Changes to an antibody Fv against a Pseudomonas LuxR-like protein

The target is the transcription factor LuxR-like autoinducer-binding domain-containing protein from Pseudomonas.

Target sequence: MMLETAAARWASAGNLRPLLEGMPKLVHLLGFEFYLFTSPTSQLHSNLGPEELACLDAFASSNPIPGYVETHELPLLWTVDAFLTAPDLWAVLQASGLRHGWVQPSHLEGTHSSLTVLRPRCVISPQELYRKAGFVMWAAQQLHRASLIHHQGSEVSDTCGR

Starting Fv and first template, with VH and VL each numbered sequentially: VH: QVQLVQSGAEVKKPGASVKVSCKASGYTFTSAIMNWVRQATGQGLEWMGWMLPKLGYTGYAQKFQGRVTMTRNTSISTAYMELSSLRSEDTAVYYCARLRVYYSGGIIYRMDVWGQGTTVTVSS VL: QSVLTQPPSVSAAPGQKVTISCSGSSSNIGNNDVYWYQQLPGTAPKLLIYSNSNRPSGIPDRFSGSKSGTSATLGITGLQTGDEADYYCGTRDSSGPTRLVFGGGTKLTVL

A model of the two together, with the target as the first chain:
């Protein structure tokens, strides 16, 4: 399936849950194996395996990524430099196959989220980042917007009974 | 058919060590995390630690740090818990339990399958 | 030493309803999902509720769970003599890396 056709089909789902369910296929077409989406309410969504999830959870307090996302809009390459303050976390990420990719922050309506794409092999060249960054940013914004609509709809449903 | 089968009852003297085995079947051994939980007679459940079969990492409850070692042999889908410097208060039933960790609207922790338990008696 | 507090016992007649409470703190119940276990006499614990309110396949809907703030509740309606067991709450505790904690347990007696 061509990427443009798959992306249009993915985006047409509109709601957060089906968008997240389609993420593994979408990132696979982009040449990645994993995604992580951290919502504006700090809820993590991903297709990581059980040990990778448990490790991220265990090292959450030393993870430098949330601080970066809060204050930056540009992609952050997933490299040792991004994790200089958390070398034990970086070692676990490398052993887990969470090795190459980047973090894409998203800022919308005074809130922030992030979409991270990762794979175990093949370093990210500047050319690949340049070529794919716009698509990942667009996908991050789709997930971010859907998260805000989901939250608003849930609150309205709970209070208004709709 | 997911099943955890533990080694048999043990009687030990104070100061000795015990190693309990837990053989997994019916699932991919490295797709879930193995926990060890004990229960003294008439007492509640006490989490001892967990072991990540794929990566080999462990996390132990502070109470057992320095006395417990959790290991595995992935080729035979078997987890092990070794407790050293045994005392009479270590007399308990020791359980292995499979912990599934996955995403479904958030990170779900689900300790869904338990072994039959291994009674360890520490007496002089 | 148990960071999660449960009443030591509860009782009710067949057909009645009981609730079992589990109190914790922001580092555990407040920030993490709660699960419940049933332990019948002489057996290993059995998962009853996960993610605060979800039932695994095979658990009847007369078992329910809820969470509010730093407390969780297991509800059992239509009590049967076979429900006589010990019940434990459990959750993650974020005060240390990779910590799971259990409540002290509640003995349910069906009179």
């Amino acid at each position: 399936m061509m990427l443009e056709t798959a992306a249009a089909r993915w985006a047409s789902a509109g709601n957060l849950r089906p968008l997240l369910e389609g993420m593994p296929k979408l990132v696979h077409l982009l040449g990645f194996e994993f995604y992580l989406f951290t919502s504006p309410t700090s809820q993590l969504h991903s297709n990581l395996g059980p040990e990778e999830l448990a490790c991220l959870d265990a090292f959450a307090s030393s993870n430098p990524i949330p601080g970066y996302v809060e204050t930056h809009e540009l992609p952050l390459l997933w490299t040792v430099d991004a994790f200089l303050t958390a070398p034990d976390l970086w070692a676990v990420l490398q052993a887990s196959g969470l090795r190459h990719g980047w973090v894409q922050p998203s800022h919308l309506e005074g809130t922030h989220s992030s979409l991270t794409v990762l794979r175990p092999r093949c370093v990210i060249s500047p050319q690949e980042l340049y070529r794919k960054a716009g698509f990942v940013m667009w996908a991050a914004q789709q997930l971010h917007r859907a998260s805000l609509i989901h939250h608003q709809g849930s609150e309205v449903s709970d209070t208004c009974g709709r | 058919q997911v099943q955890l089968v533990q080694s048999g009852a043990e009687v030990k003297k104070p100061g000795a060590s015990v190693k309990v085995s837990c053989k997994a079947s019916g699932y991919t051994f490295t797709s879930a995390i193995m926990n060890w939980v004990r229960q003294a007679t008439g007492q509640g459940l006490e989490w001892m630690g967990w072991m990540l079969p794929k990566l080999g990492y462990t996390g132990y409850a502070q109470k057992f740090q320095g006395r417990v070692t959790m290991t595995r042999n992935t080729s035979i889908s078997t987890a092990y818990m070794e407790l050293s410097s045994l005392r009479s208060e270590d007399t308990a039933v020791y359980y292995c339990a499979r912990l599934r960790v996955y995403y479904s609207g958030g990170i779900i922790y689900r300790m869904d399958v338990w072994g039959q338990g291994t009674t360890v008696t520490v007496s002089s | 030493q148990s960071v999660l507090t449960q009443p030591p016992s509860v009782s009710a007649a067949p057909g009645q309803k009981v609730t079992i409470s589990c109190s914790g703190s922001s580092s555990n119940i407040g920030n993490n999902d709660v699960y419940w276990y049933q332990q019948l006499p002489g057996t290993a614990p059995k998962l009853l509720i996960y993610s605060n309110s979800n039932r695994p396949s095979g658990i009847p809907d007369r078992f329910s769970g809820s969470k509010s703030g730093t407390s969780a509740t297991l509800g059992i309606t239509g009590l049967q003599t076979g429900d006589e067991a010990d019940y434990y709450c459990g959750t993650r505790d974020s005060s240390g890396p990779t910590r799971l904690v259990f409540g002290g347990g509640t003995k349910l007696t069906v009179l």

Every statement about binding here comes from a computed assessment of a predicted structure, and nothing is measured.

Step 1. VH V101L, in CDR-H3, is predicted to bind far more weakly than the template. VH Val101 rests against target Pro50, in a helix. With leucine the complex cannot be modelled reliably, so there are no new contacts to compare. Leucine is also hydrophobic but reaches farther and branches one carbon later, so the trouble may be its shape. The valine stays.

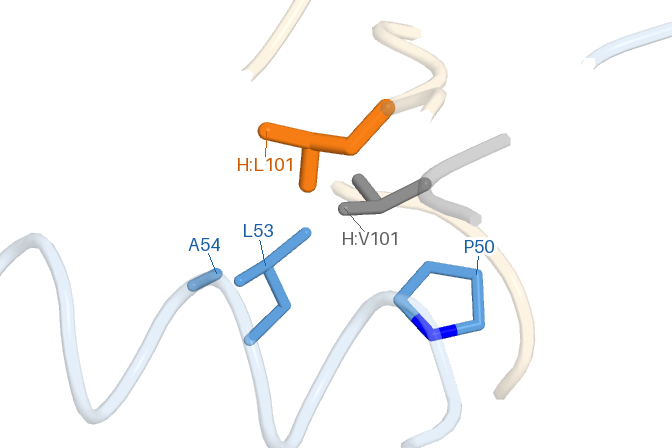
VH V101L, with the old side chain in gray, the new one in orange, and target Pro50, Leu53 and Ala54 in blue. Throughout, dashed lines are the polar contacts of just the one model drawn; the text follows the consensus of the predictions, so the two can differ.

Step 2. With VH Y103T and VH Y109R together in CDR-H3, predicted affinity increases greatly. VH Tyr109 hydrogen-bonds to target Asp57 and lies against it; arginine keeps the packing and forms a salt bridge, answering the carboxylate with a positive charge. VH Thr103 gives up the tyrosine's hydrogen bond and packing with target His45 and meets target Leu53 instead. The Fv also shifts on the target. VH Thr30 gains a hydrogen bond to target Glu51, and VH Ile33 settles against target Ala54 and Asp57, while VH Trp50 leaves target Ala54, and target Glu51 loses its packing with VH Leu52 and a backbone hydrogen bond with VH Lys54. The salt bridge is an attractive explanation, but this step cannot separate the two changes. Both enter the template.

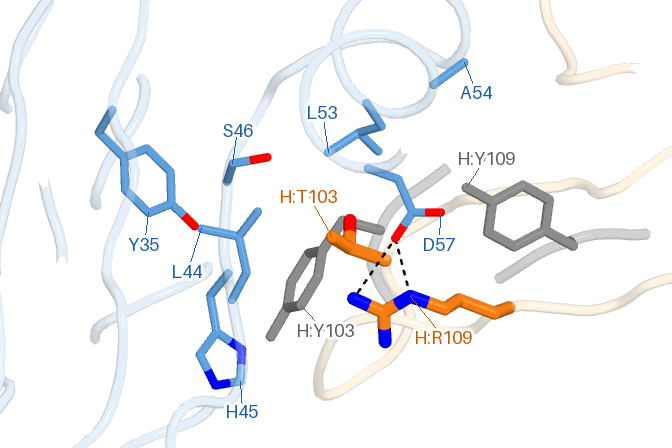
VH Y103T and VH Y109R, with target residues including His45, Leu53, Ala54 and Asp57.

Step 3. VL L100W, in CDR-L3, is predicted to improve binding. Neither leucine nor tryptophan makes a lasting contact with the target here, and elsewhere VH Ile33 loses its packing against target Asp57, so the contacts do not explain the gain. The larger ring might brace the neighbouring loops, though that is conjecture. VL Trp100 is carried forward.

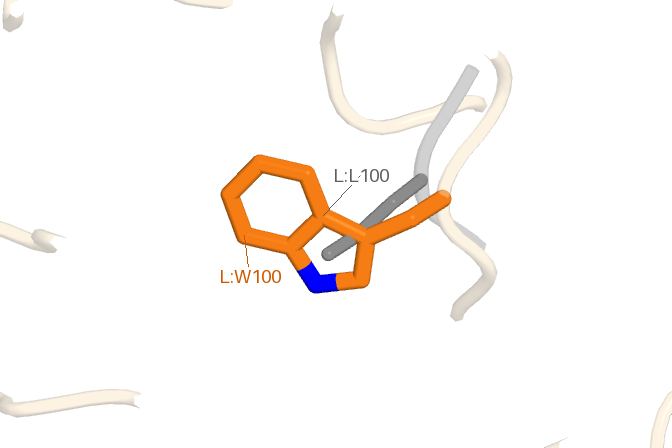
VL L100W, with no target residue near enough to be drawn.

Step 4. Combining VH S104T with VL T98V leaves predicted affinity about the same. VH Ser104, in CDR-H3, only grazes target Cys160 and Arg162, and threonine finds no consistent partner. VL Thr98, in CDR-L3, has hydrogen bonds with target Ser61, including a backbone one, whereas valine, similar in shape but without the hydroxyl, merely brushes it. Those bonds seem to contribute little, unless the two changes offset each other. Neither is kept.

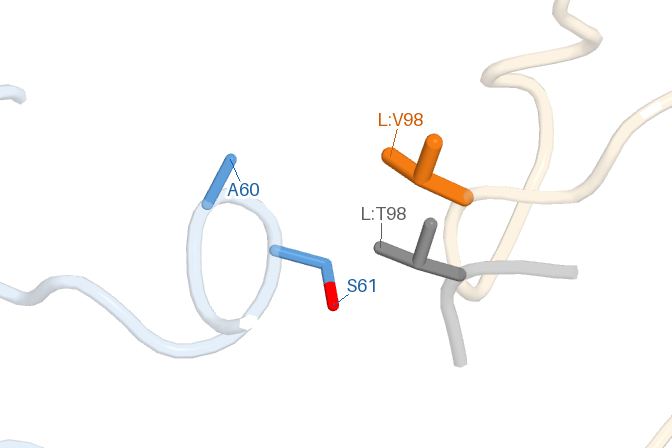
VL T98V beside target Ala60 and Ser61.

Step 5. The pair VH A32I and VL N54T is predicted to bind worse. VH Ala32, in CDR-H1, lightly touches target Ala54, and VL Asn54, in CDR-L2, does the same with target Arg162; neither replacement holds a contact. VH Lys54 gains packing against target Glu51 as VH Thr30 loses it, and VH Leu55 comes away from target Ala95. A bulkier residue in CDR-H1 may disturb the adjacent loops, but the VL change could also contribute. The template stands.

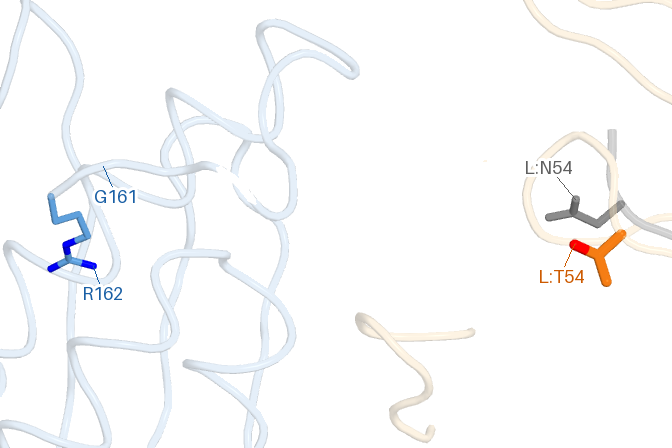
VL N54T near target Gly161 and Arg162.

Step 6. VL R92A, in CDR-L3, is predicted to impair binding. VL Arg92 forms a salt bridge with target Asp57, the same helix residue that VH Arg109 engages. Alanine has neither the reach nor the charge and makes no stable contact. Since this change comes alone, it suggests that the VL arginine is useful even when the aspartate has another positive partner. VL Arg92 is retained.

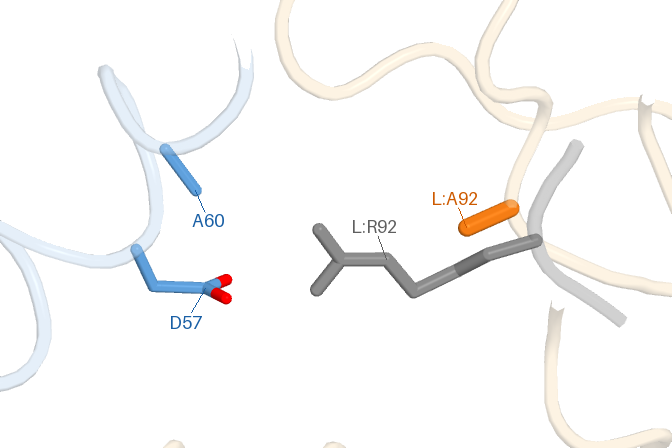
VL R92A with target Asp57 and Ala60.

Step 7. With VL S53D, in CDR-L2, the modelled interface is essentially unchanged. Neither the serine nor the aspartate engages the target consistently, so the added negative charge appears to sit too far out to matter. The template keeps its serine.

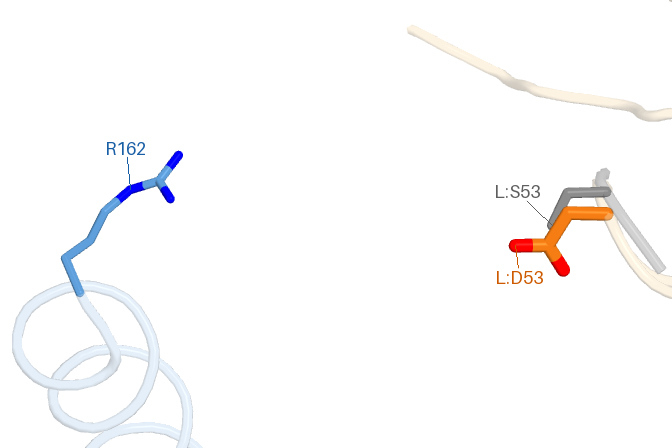
VL S53D and target Arg162.

Step 8. VH L55I, in CDR-H2, makes the modelled interface deteriorate sharply. VH Leu55 lies against target Val92 and Ala95, a small hydrophobic patch on one face of a helix. Isoleucine only skims target Ala95, and VH Trp50 also loses its contact with target Phe59. The two side chains are isomers, so the likely cause is geometry: branching next to the backbone may keep isoleucine from reaching across the patch. The change is dropped.

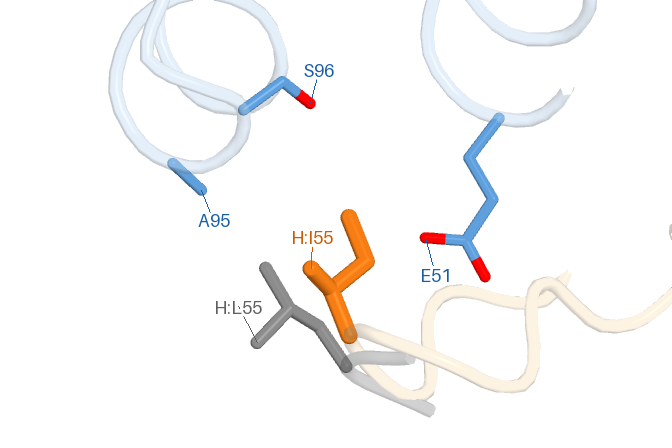
VH L55I, with the old binder laid onto the new pose, beside target Glu51, Ala95 and Ser96.

Step 9. When VH R109Y is paired with VL R92Y, predicted affinity decreases steeply. Both salt bridges to target Asp57 disappear. VH Tyr109 still lies against the aspartate and hydrogen-bonds to it, but VL Tyr92 has no regular partner. The Fv moves, partly undoing the rearrangement of step 2: VH Leu52 and VH Lys54 regain contacts with target Glu51, VH Thr30 lets go of that residue, and VH Ile33 leaves target Ala54. The loss is larger than in step 6, which fits a role for both arginines, although the replacement at VL position 92 differs. The template keeps both.

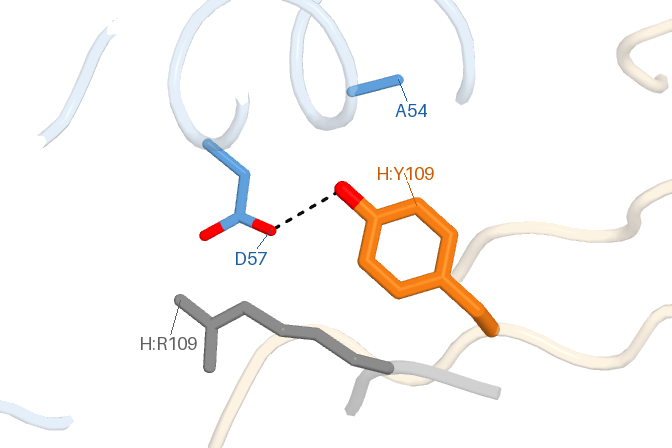
VH R109Y with target Ala54 and Asp57.

Step 10. VH W50Y, in CDR-H2, is predicted to bind much worse. The indole of VH Trp50 covers target Ala58 and Phe59. Tyrosine stays against target Ala58 and adds a hydrogen bond to its backbone, but no longer packs with target Phe59. Packing is also lost between VH Thr30 and target Glu51, and between VH Ile33 and target Ala58. The new bond apparently cannot replace the broad nonpolar surface of tryptophan, which stays in the template.

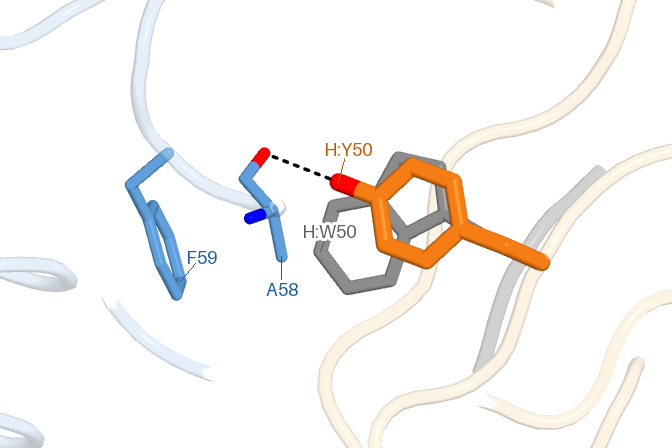
VH W50Y against target Ala58 and Phe59.

Step 11. VH T103S is predicted to bind about as well as the template. VH Thr103 leans on target Leu53, while serine, a methyl group smaller, makes only glancing contact with target Leu44, Ser46 and Leu53. Meanwhile VH Ile107 picks up target Leu53 and VH Lys54 picks up target Ala95, which may make up the difference. The threonine methyl looks dispensable, but the change is not adopted.

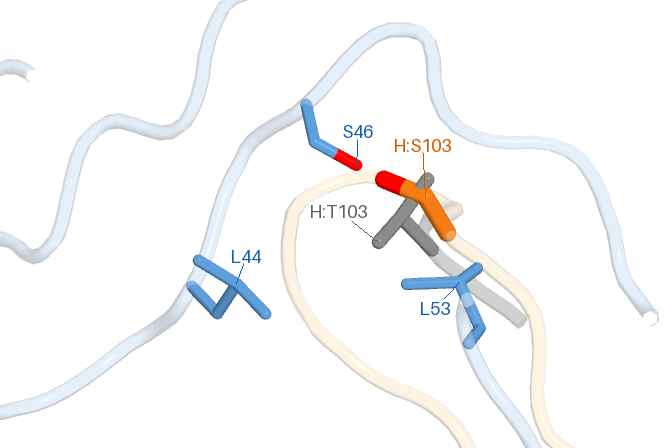
VH T103S among target Leu44, Ser46 and Leu53.

Step 12. A design carrying VH S31G and VH V101Y is predicted to bind more weakly. VH position 31, in CDR-H1, touches the target only lightly with either residue. In this template VH Val101 sits against target Leu53 and Asp57; tyrosine keeps both, adds target Ala54 and hydrogen-bonds to the aspartate. VH Ile107 gains a backbone-to-backbone hydrogen bond with target Leu44 and takes over target Leu53 from VH Thr103. These mostly added contacts do not account for the loss. Taken with step 1, it suggests that a compact residue suits VH position 101, although the glycine could also loosen CDR-H1. Both changes are set aside.

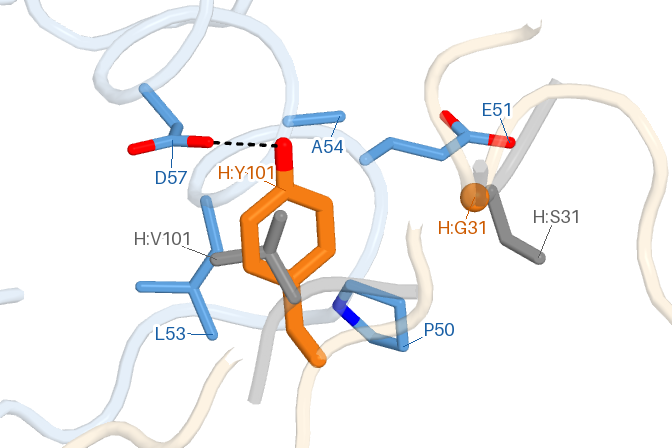
VH V101Y and VH S31G along target Pro50, Glu51, Leu53, Ala54 and Asp57.

Step 13. VH T103Y, which restores the starting residue, is predicted to bind more tightly. In place of the threonine's contact with target Leu53, tyrosine reaches target His45, on a strand, and both packs against it and hydrogen-bonds to it. VH Ile107 now covers target Leu53, and VH Tyr57 gains target Ala91. The long aromatic side chain with its terminal hydroxyl seems to span a gap that threonine and serine cannot. This also implies that the gain in step 2 comes from VH Arg109, in spite of the threonine. VH Tyr103 joins the template.

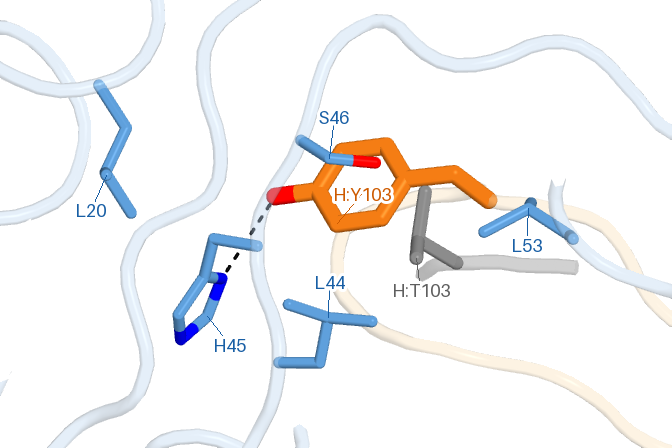
VH T103Y with target Leu20, Leu44, His45, Ser46 and Leu53.

Step 14. VH S104V makes no appreciable difference to predicted binding. Neither residue has a persistent contact with the target. Over in CDR-H2, VH Leu52 gains target Phe59 and Val92 and VH Leu55 gains target Ala91, without evident benefit. As in step 4, VH position 104 appears to tolerate small side chains. The serine remains.

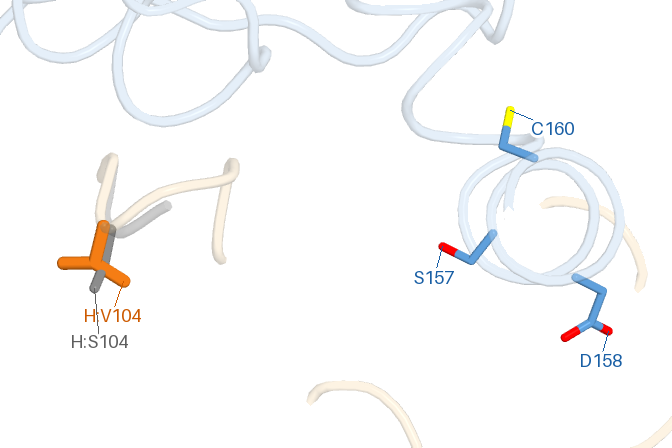
VH S104V near target Ser157, Asp158 and Cys160.

Step 15. With VH I107Y, in CDR-H3, predicted affinity decreases. VH Ile107 lies against target Leu44 and Leu53, bridging strand and helix. Tyrosine preserves both contacts and adds a hydrogen bond to target Asp57; VH Ile33 also meets that aspartate, while VH Tyr57 loses target Ala91. The contacts give no clear cause. Possibly the ring and hydroxyl crowd a carboxylate already served by the arginines, as the tyrosine in step 12 might too. The template keeps isoleucine.

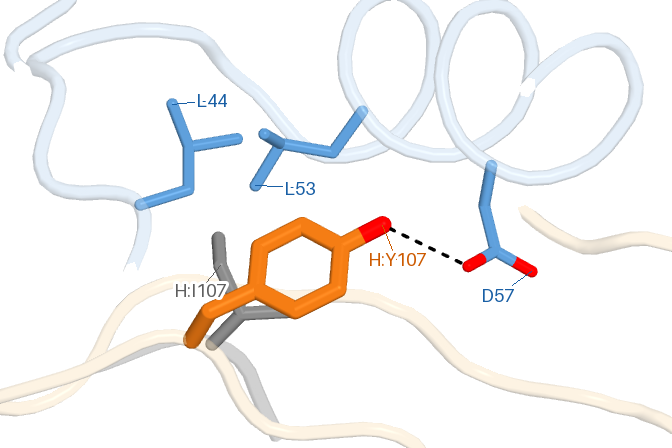
VH I107Y with target Leu44, Leu53 and Asp57.

Step 16. VH L52V and VL T98N together are predicted to impair binding. VH Leu52, in CDR-H2, fits against target Ala54 and Cys55, whereas the shorter valine hardly reaches target Cys55 and Ala58. VL Asn98 exchanges the threonine's backbone hydrogen bond with target Ser61 for packing against target Ala58, and VH Tyr57 again loses target Ala91. Step 4 hints that the bond to target Ser61 is expendable, which makes the shortened VH side chain the likelier cause, but neither change is tested alone. Neither is carried forward.

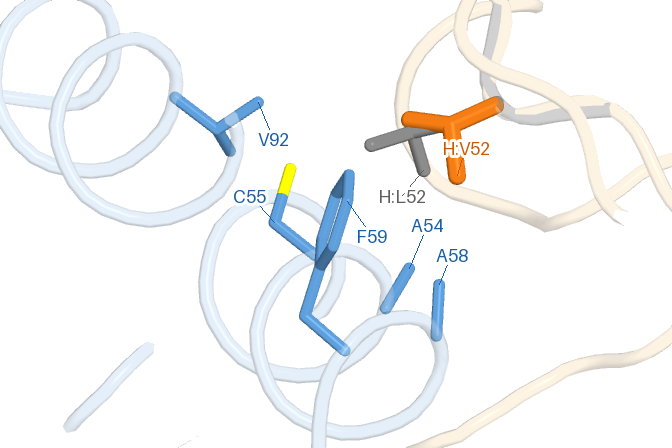
VH L52V with target Ala54, Cys55, Ala58, Phe59 and Val92.

The best design overall is the template from step 13. It differs from the start only by VH Y109R and VL L100W, is predicted to bind far better, and has a confidently modelled interface.

Final Fv: VH: QVQLVQSGAEVKKPGASVKVSCKASGYTFTSAIMNWVRQATGQGLEWMGWMLPKLGYTGYAQKFQGRVTMTRNTSISTAYMELSSLRSEDTAVYYCARLRVYYSGGIIRRMDVWGQGTTVTVSS VL: QSVLTQPPSVSAAPGQKVTISCSGSSSNIGNNDVYWYQQLPGTAPKLLIYSNSNRPSGIPDRFSGSKSGTSATLGITGLQTGDEADYYCGTRDSSGPTRWVFGGGTKLTVL

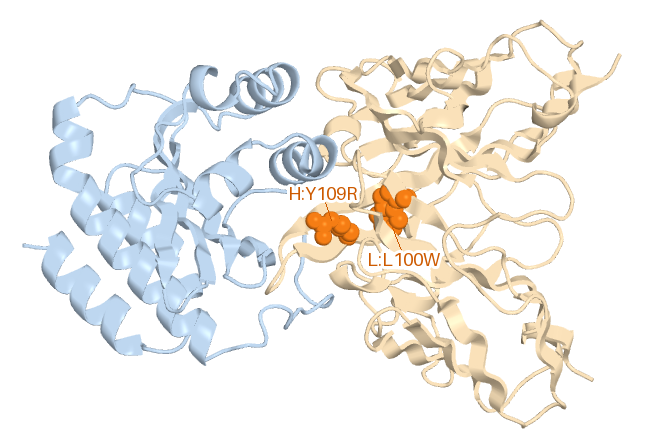
The whole final complex, with the target in pale blue, the binder in pale orange and the side chains that differ from the start as orange spheres.

Against this target, the predictions favor positive charge at target Asp57, supplied by VH Arg109 and VL Arg92. They also favor closely fitted hydrophobic side chains in CDR-H2: the broad ring of VH Trp50 over target Ala58 and Phe59, VH Leu55 on target Val92 and Ala95 and, less certainly, VH Leu52 on target Ala54 and Cys55. In CDR-H3 they prefer VH Tyr103 reaching target His45, with compact aliphatic VH Val101 and VH Ile107 around target Leu53. VL Trp100 is favored without a lasting contact of its own. VH Thr30 and VH Lys54 give target Glu51 polar partners, and VH Ile33 and VH Tyr57 add packing, though none of these is varied.

The predictions argue against removing the charges around target Asp57, shrinking or rebranching the CDR-H2 side chains, and enlarging VH positions 101 or 107, even where a tyrosine offers an extra hydrogen bond. They are largely indifferent to the small changes tried at VH position 104 and VL position 53.